The target was a polysaccharide deacetylase family protein from the Bacteroidota/Chlorobiota group.

Target sequence: MAIVFTGDEFADGGGHIIKTLEKHHLKASFFLTGNFYAKPAFRKLILKLKAGNHYLGAHSDKHLLYCDWTKRDSLLVTEKTFQNDLLANYKKMSALGIGKNAAKYFLPPYEWYNDTIASWTSKNSLTLINFSPGTRTAADYTTPSMKGYKTSEEIFDSILKLEAGSTSGLNGFIMLLHLGTDPARKDKFYFQLDNLLNFLREKGYEPVKINELLD

Starting minibinder sequence: SKEFLEAFSDGDMDVEIKIEMLEVVIEMYEKKVKENGSDADKDFLEKIKKIKKYAEENGFLTLEIIKKFMQ

A model of the two together, with the target as the first chain:
């Protein structure tokens, strides 16, 4: 299985996540926007992730919505806009020593895409990936004012429930968390990372980098 | 180590970014040496400090120069 973190606007979990992964001798995967890679305030964190040999990948340059929320087959971007945004993401990565050859897995912004977006990704010699369904970990960005708000306890219970109820457990599972979240969410799920990694080890899972899972 | 050399083999980092990267690695190994560092870890830390000083004094750093310090 692999644990992947996405990042765009917020990076508040970065120090805690790095420290917790180091404690467990584990590596994870981080899919960051060009907005994130270009922020001077986030540079030291990115260089720590790189020096720690975590996987660093692309999450688009501007966190664009590629297709309509209601009509998923309806594109909101042209192929040219998609390609230019993708190139800008990788240009910012290259400035921090992250070459495209080391970062061939692409995680789409909003985790939302269609077959056309997947085709355009492949045309750019990238492999589109997404998180595995069945847990609530992708809801770790939600705030109490949101209709779909999930507490960290509810999110953790969803992991336990899937692992126990699935014949395959978490084998091959790609678990998505957010590197940082809106300050209105006080119940940060990344404070449960130590408990999660202990649980995974006790059940016999060893999280690996996304390239080690998929190559 | 091999992971350290790999961190400098990708992309188009300018010398200032390379120096920041070396500062990060120094921080990591100072903590490791303080807590439970081996003689090899102490030797590596001293080499990284010398590499950083070289980059600061010369205004450039190549993978080949890093490899020479790591011998």
């Amino acid at each position: 299985m692999a644990i992947v973190f996405t990042g765009d606007e917020f990076a508040d979990g970065g120090g805690h996540i790095i420290k917790t992964l180091e404690k467990h001798h584990l590596k994870a995967s981080f899919f960051l926007t060009g907005n994130f890679y270009a922020k001077p305030a986030f540079r030291k964190l990115i260089l720590k992730l790189k020096a720690g040999n975590h996987y660093l990948g692309a999450h688009s340059d501007k966190h664009l919505l590629y297709c309509d929320w209601t009509k998923r087959d309806s594109l909101l971007v042209t192929e040219k806009t998609f390609q230019n945004d993708l190139l800008a993401n990788y240009k910012k990565m290259s400035a921090l020593g992250i070459g495209k050859n080391a970062a061939k897995y692409f995680l789409p912004p909003y985790e939302w895409y269609n077959d056309t977006i997947a085709s355009w990704t492949s045309k750019n010699s990238l492999t589109l990936i997404n998180f595995s369904p069945g847990t609530r970990t992708a809801a770790d960005y939600t705030t109490p004012s949101m209709k779909g708000y999930k507490t960290s306890e509810e999110i953790f219970d969803s992991i336990l429930k899937l692992e126990a109820g699935s014949t395959s457990g978490l084998n091959g599972f790609i678990m998505l968390l957010h590197l940082g979240t809106d300050p209105a969410r006080k119940d940060k799920f990344y404070f449960q990372l130590d408990n999660l990694l202990n649980f995974l080890r006790e059940k016999g899972y060893e999280p690996v980098k996304i390239n080690e899972l998929l190559d | 180590s091999k992971e350290f050399l790999e961190a400098f083999s990708d992309g188009d980092m300018d010398v200032e970014i390379k120096i920041e990267m070396l500062e990060v690695v120094i921080e990591m190994y100072e903590k490791k040496v303080k807590e439970n560092g081996s003689d090899a870890d102490k030797d590596f830390l001293e080499k990284i400090k010398k590499i950083k000083k070289y980059a600061e004094e010369n205004g450039f750093l190549t993978l080949e120069i890093i490899k020479k310090f790591m011998q």

Every structure and every effect on binding described here was computed, and none was measured.

The first step was V24->I in the binder's second helix, where valine rested against the target's L47 and K48. Computed binding went down. Isoleucine also reached target K44, but binder I17 lost target R43 and binder M28 lost target A51, suggesting that the extra bulk shifted the helix.

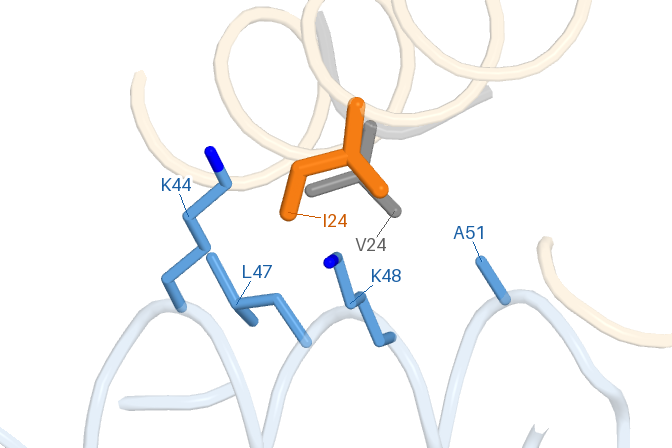
V24->I beside target K44, L47, K48 and A51, with the old side chain gray, the new one orange and target residues blue. Dashes in these pictures mark polar contacts in a single prediction; some don't hold up in repeat predictions, and the text doesn't count them.

D10->G removed a side chain from the binder's loop that only grazed the target's K50, G97, I98, G99 and A102. The swap was predicted to strengthen binding, and this variant became the parent for subsequent steps. Glycine still brushed G97 and I98, while binder D12 gained a backbone hydrogen bond to target S94. A more flexible backbone probably let the loop settle.

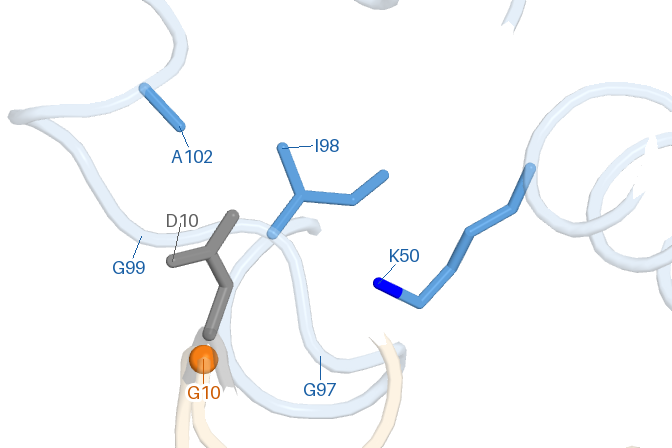
D10->G with target K50, G97, I98, G99 and A102.

G10->M put a long side chain on that glycine, which lightly touched target G97 and I98. Computed binding fell. Methionine found no steady partner and the newly gained bond to target S94 disappeared, consistent with this position serving mainly to shape the loop.

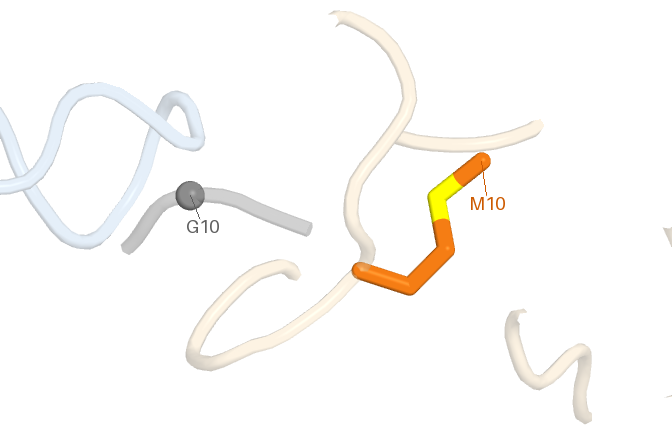
G10->M, with the old binder laid onto the new pose and no target residue near enough to draw.

Next door, G11->N replaced a glycine that skimmed the target's S94, G97, I98 and G99. The prediction was weaker binding. Asparagine made no lasting contact, and binder D12 lost its backbone hydrogen bonds to S94. The loop may need a conformation here that glycine adopts most easily.

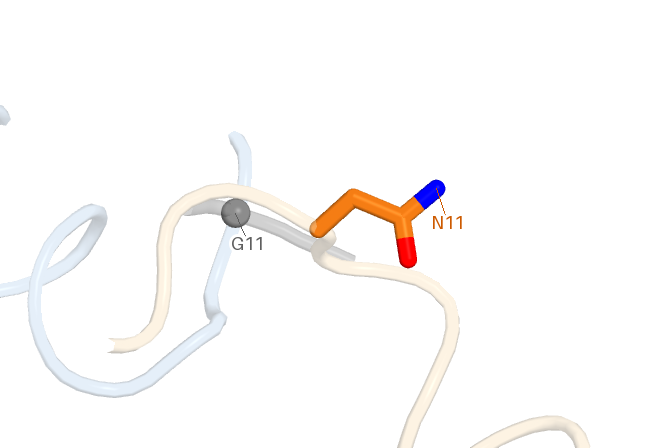
G11->N, with the old binder superimposed on the new pose and no target residue within drawing range.

G11->I placed a branched hydrophobe at the same spot, where glycine lay loosely along target S94 and G97 to G99. Computed binding dropped sharply. Isoleucine did lean on G99, but the backbone bonds from binder D12 to S94 were again lost, plausibly because branching restricted the loop's backbone.

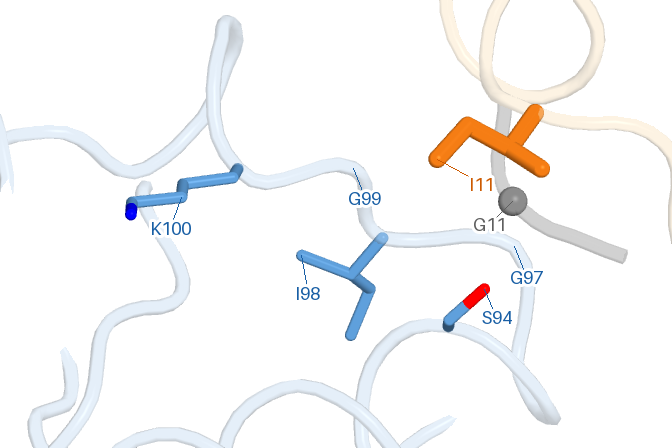
G11->I near target S94, G97, I98, G99 and K100.

M13->F changed the loop methionine that lay against the target's L96 and G97. This was predicted to weaken binding greatly. Phenylalanine kept both partners, yet binder D12 lost its backbone bonds to target S94. A rigid ring probably could not fit where the pliable methionine had without displacing its neighbor.

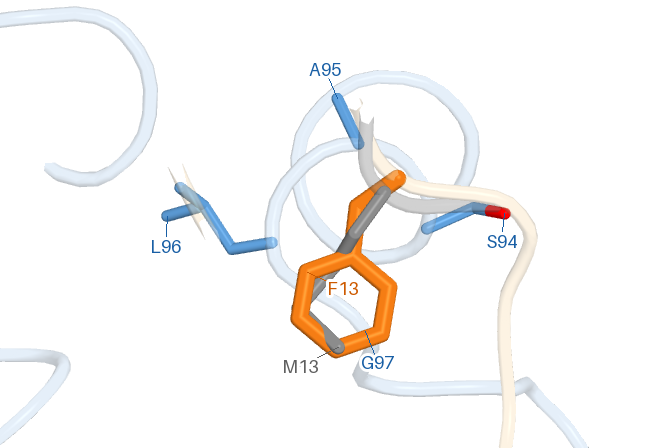
M13->F against target S94, A95, L96 and G97.

D12->P altered the very residue whose backbone bonded to target S94. Computed binding went down steeply. Proline, which has no amide hydrogen to donate, merely brushed target S94 and G97. The binder also seemed to shift: its E3, A7 and M13 gained contacts, while I17, M21 and M28 let go of target R43, L47 and A51, respectively.

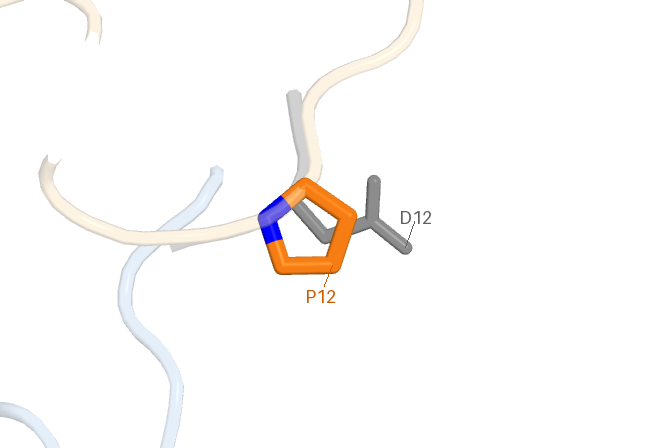
D12->P, with the old binder overlaid on the new pose and no target residue close enough to show.

In the second helix, M21->L replaced a methionine nestled among the target's L47, K50 and A51. Computed binding went up by a large margin, and the swap joined G10 in the parent. Leucine held L47 and K50 but no longer A51, so added contact did not explain the gain. With fewer rotatable bonds, it may have cost less to order against this nonpolar patch.

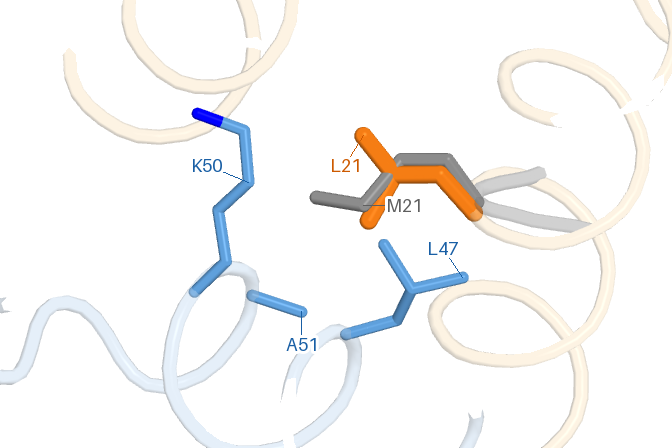
M21->L among target L47, K50 and A51.

G11->Y returned to the loop glycine and its glancing contacts with target S94 and G97 to G99. Binding was predicted to be much weaker. Tyrosine lay against G99, and binder D12 lost its backbone bonds to S94. Three quite different side chains had now broken the same bonds, which pointed to a need for glycine itself.

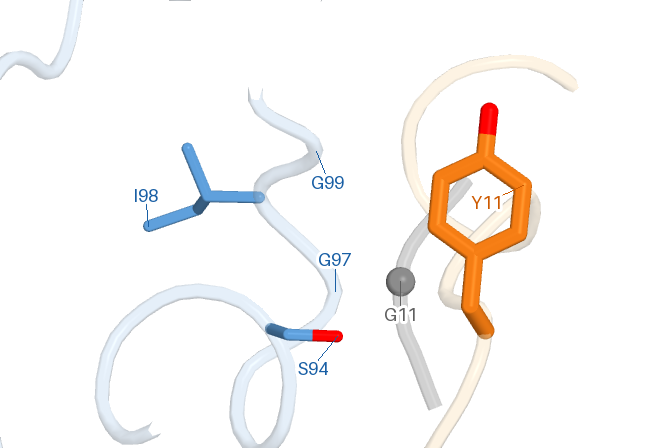
G11->Y alongside target S94, G97, I98 and G99.

E20->N shortened and neutralized a glutamate that formed a salt bridge with the target's R43. The swap lowered computed binding. Asparagine scarcely reached target R43 and L47, and the missing charge pair was the likely cause.

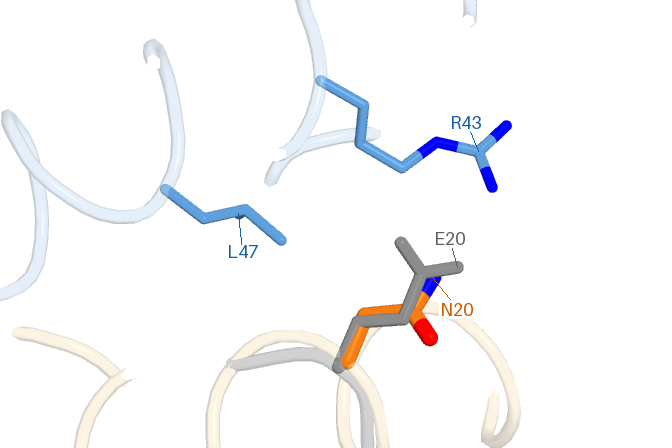
E20->N facing target R43 and L47.

D12->P was then made in the L21 parent, where aspartate bonded to target S94 through both backbone and side chain. Computed binding declined. Proline only grazed target S94 and A95, although binder G10 gained a backbone hydrogen bond with target G99. That bond may have made the penalty milder than before.

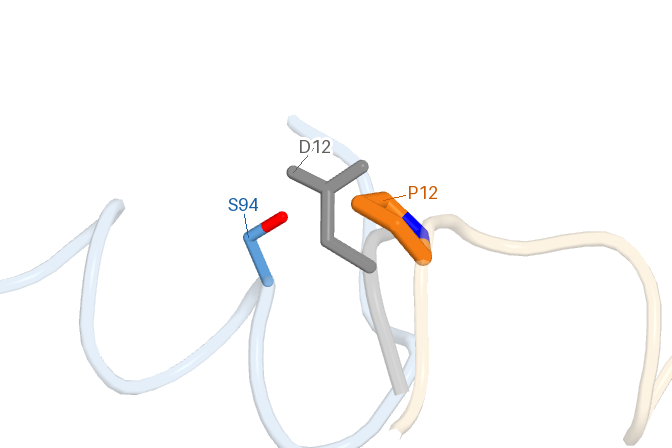
D12->P next to target S94.

L21->R put a charge where leucine sat against target L47 and K50. It was predicted to weaken binding severely. The variant could not be placed reliably, so its contacts were unknown. Presumably a long, positive side chain suited neither the nonpolar patch nor the nearby lysine.

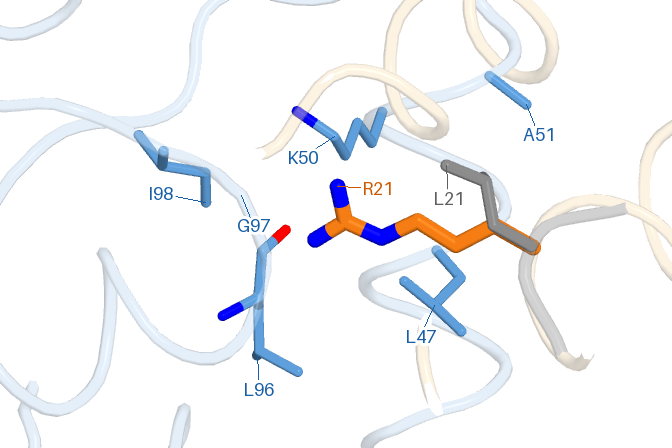
L21->R, with the variant laid onto the earlier design's pose near target L47, K50, A51, L96, G97 and I98.

In the first helix, A7->L enlarged an alanine whose backbone hydrogen-bonded to the target's K50. Computed binding rose, and L7 was carried forward. Leucine kept the bond and added side-chain contact with target K50 and A51. The extra buried surface apparently outweighed the loss of contact between binder E3 and target N53.

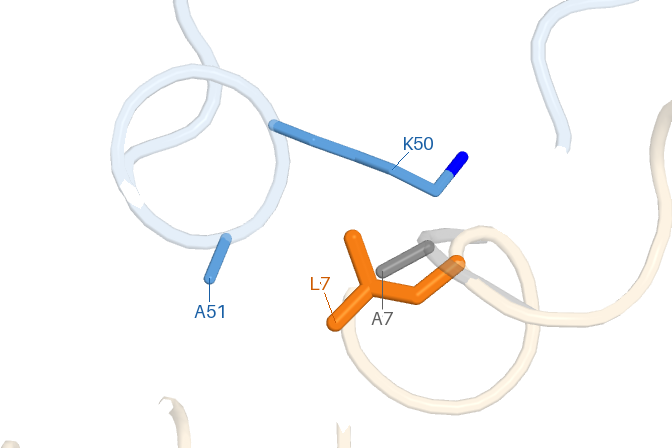
A7->L beside target K50 and A51.

I17->W replaced a second-helix isoleucine lodged against target R43 and L96. Computed binding fell a long way. Tryptophan retained both partners and added target L47, so the contacts did not account for the loss. The indole may simply have been too large to sit comfortably.

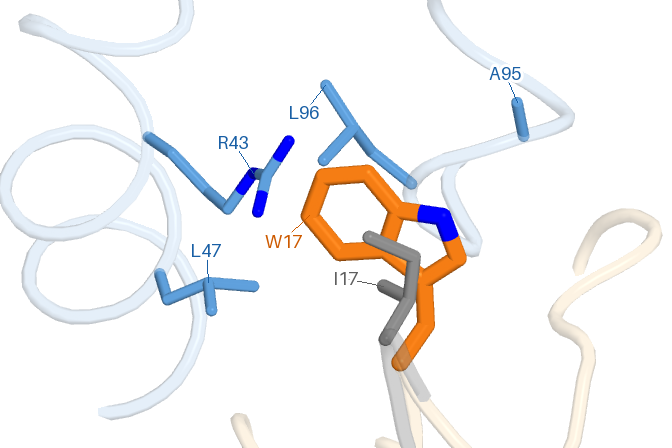
I17->W with target R43, L47, A95 and L96.

D12->R reversed the charge of the loop residue bonded to target S94 by backbone and side chain. Computed binding was essentially unchanged, and the parent kept aspartate. Arginine gave up the side-chain bond but preserved the backbone ones. Taken with the proline results, this suggested that the main chain was what mattered here.

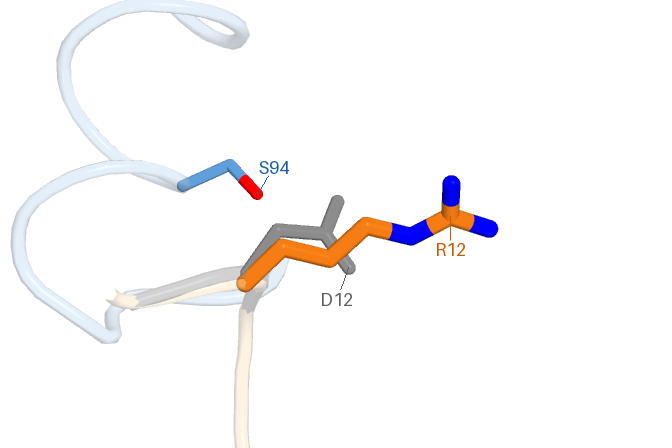
D12->R at target S94.

V24->L lengthened the valine that touched target L47 and K48. This swap was predicted to weaken binding. Leucine extended to target K44 and binder I17 picked up L47, but binder E27 lost its salt bridge with K44. Like isoleucine, leucine seemed to crowd a site that valine already filled.

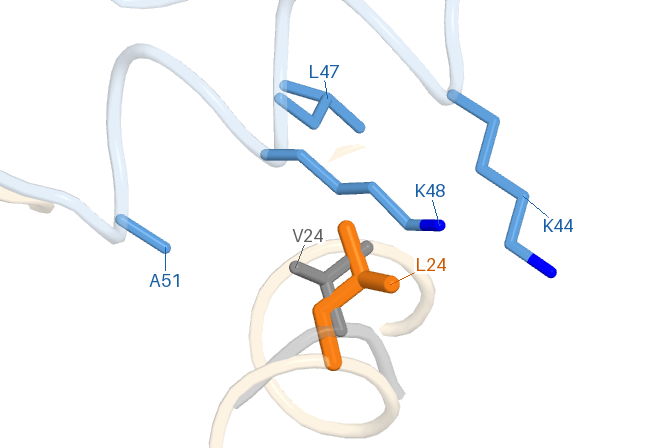
V24->L near target K44, L47, K48 and A51.

I17->Y set a phenol ring where isoleucine met target R43 and L96. Computed binding went down. Tyrosine kept those contacts, hydrogen-bonded to R43 and reached target A95, while binder E20 also settled against R43. These additions did not explain the decline, though ring size may again have been the trouble.

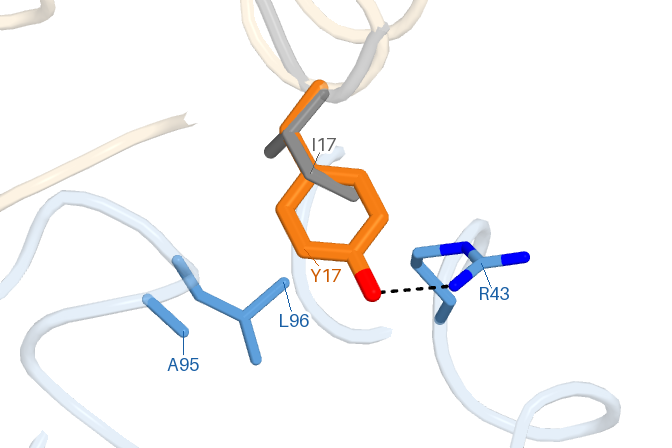
I17->Y against target R43, A95 and L96.

I17->V trimmed one carbon from the same isoleucine, beside target R43 and L96. Predicted binding stayed about level, and the parent retained I17. Valine held L96 but not R43, implying that a compact hydrophobe against L96 was enough.

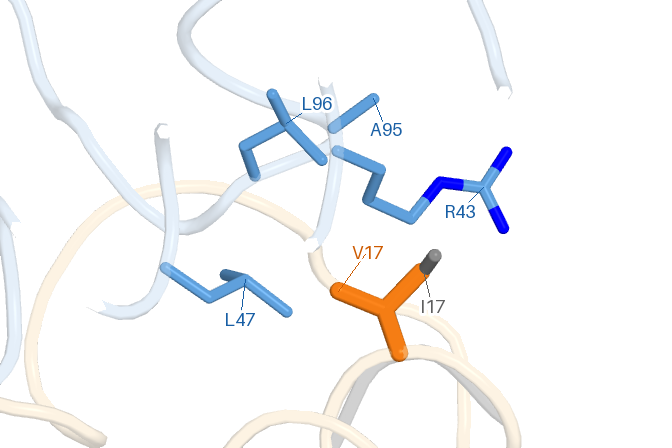
I17->V among target R43, L47, A95 and L96.

The best design of the series combined A7->L, D10->G and M21->L. Its interface was modelled with confidence, and its computed binding was far stronger than that of the starting design.

Final sequence: SKEFLELFSGGDMDVEIKIELLEVVIEMYEKKVKENGSDADKDFLEKIKKIKKYAEENGFLTLEIIKKFMQ

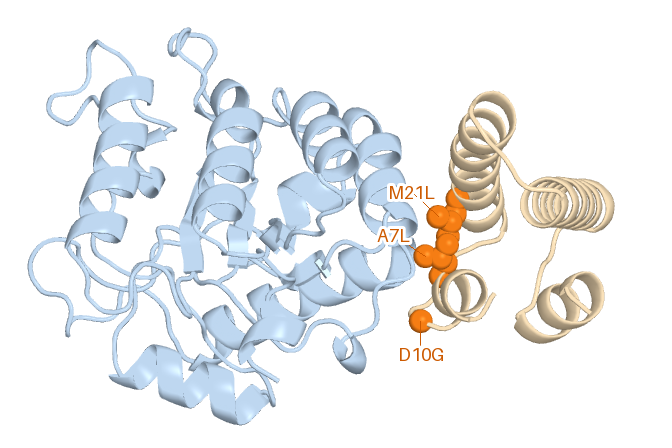
The whole final complex, with the target pale blue, the binder pale orange and side chains that differ from the start as orange spheres.

Overall, the predictions favored well-sized aliphatic side chains along the target helix bearing L47, K50 and A51. On the binder, that meant leucine at 7 and 21, valine at 24, and isoleucine or valine at 17, facing target L96. Acidic residues complemented the helix's positive charges, with binder E20 pairing with target R43 and binder E27 with target K44 and K48. Binder M28 covered target A51, though neither it nor E27 was varied.

In the binder's loop, the predictions favored glycine at 10 and 11, a flexible methionine at 13 against target L96 and G97, and a residue at 12, such as aspartate or arginine, whose backbone could bond to target S94. They disfavored proline at 12, aromatic rings at 13 or 17, loss of the acid at 20, arginine at 21 and the larger hydrophobes tried at 24.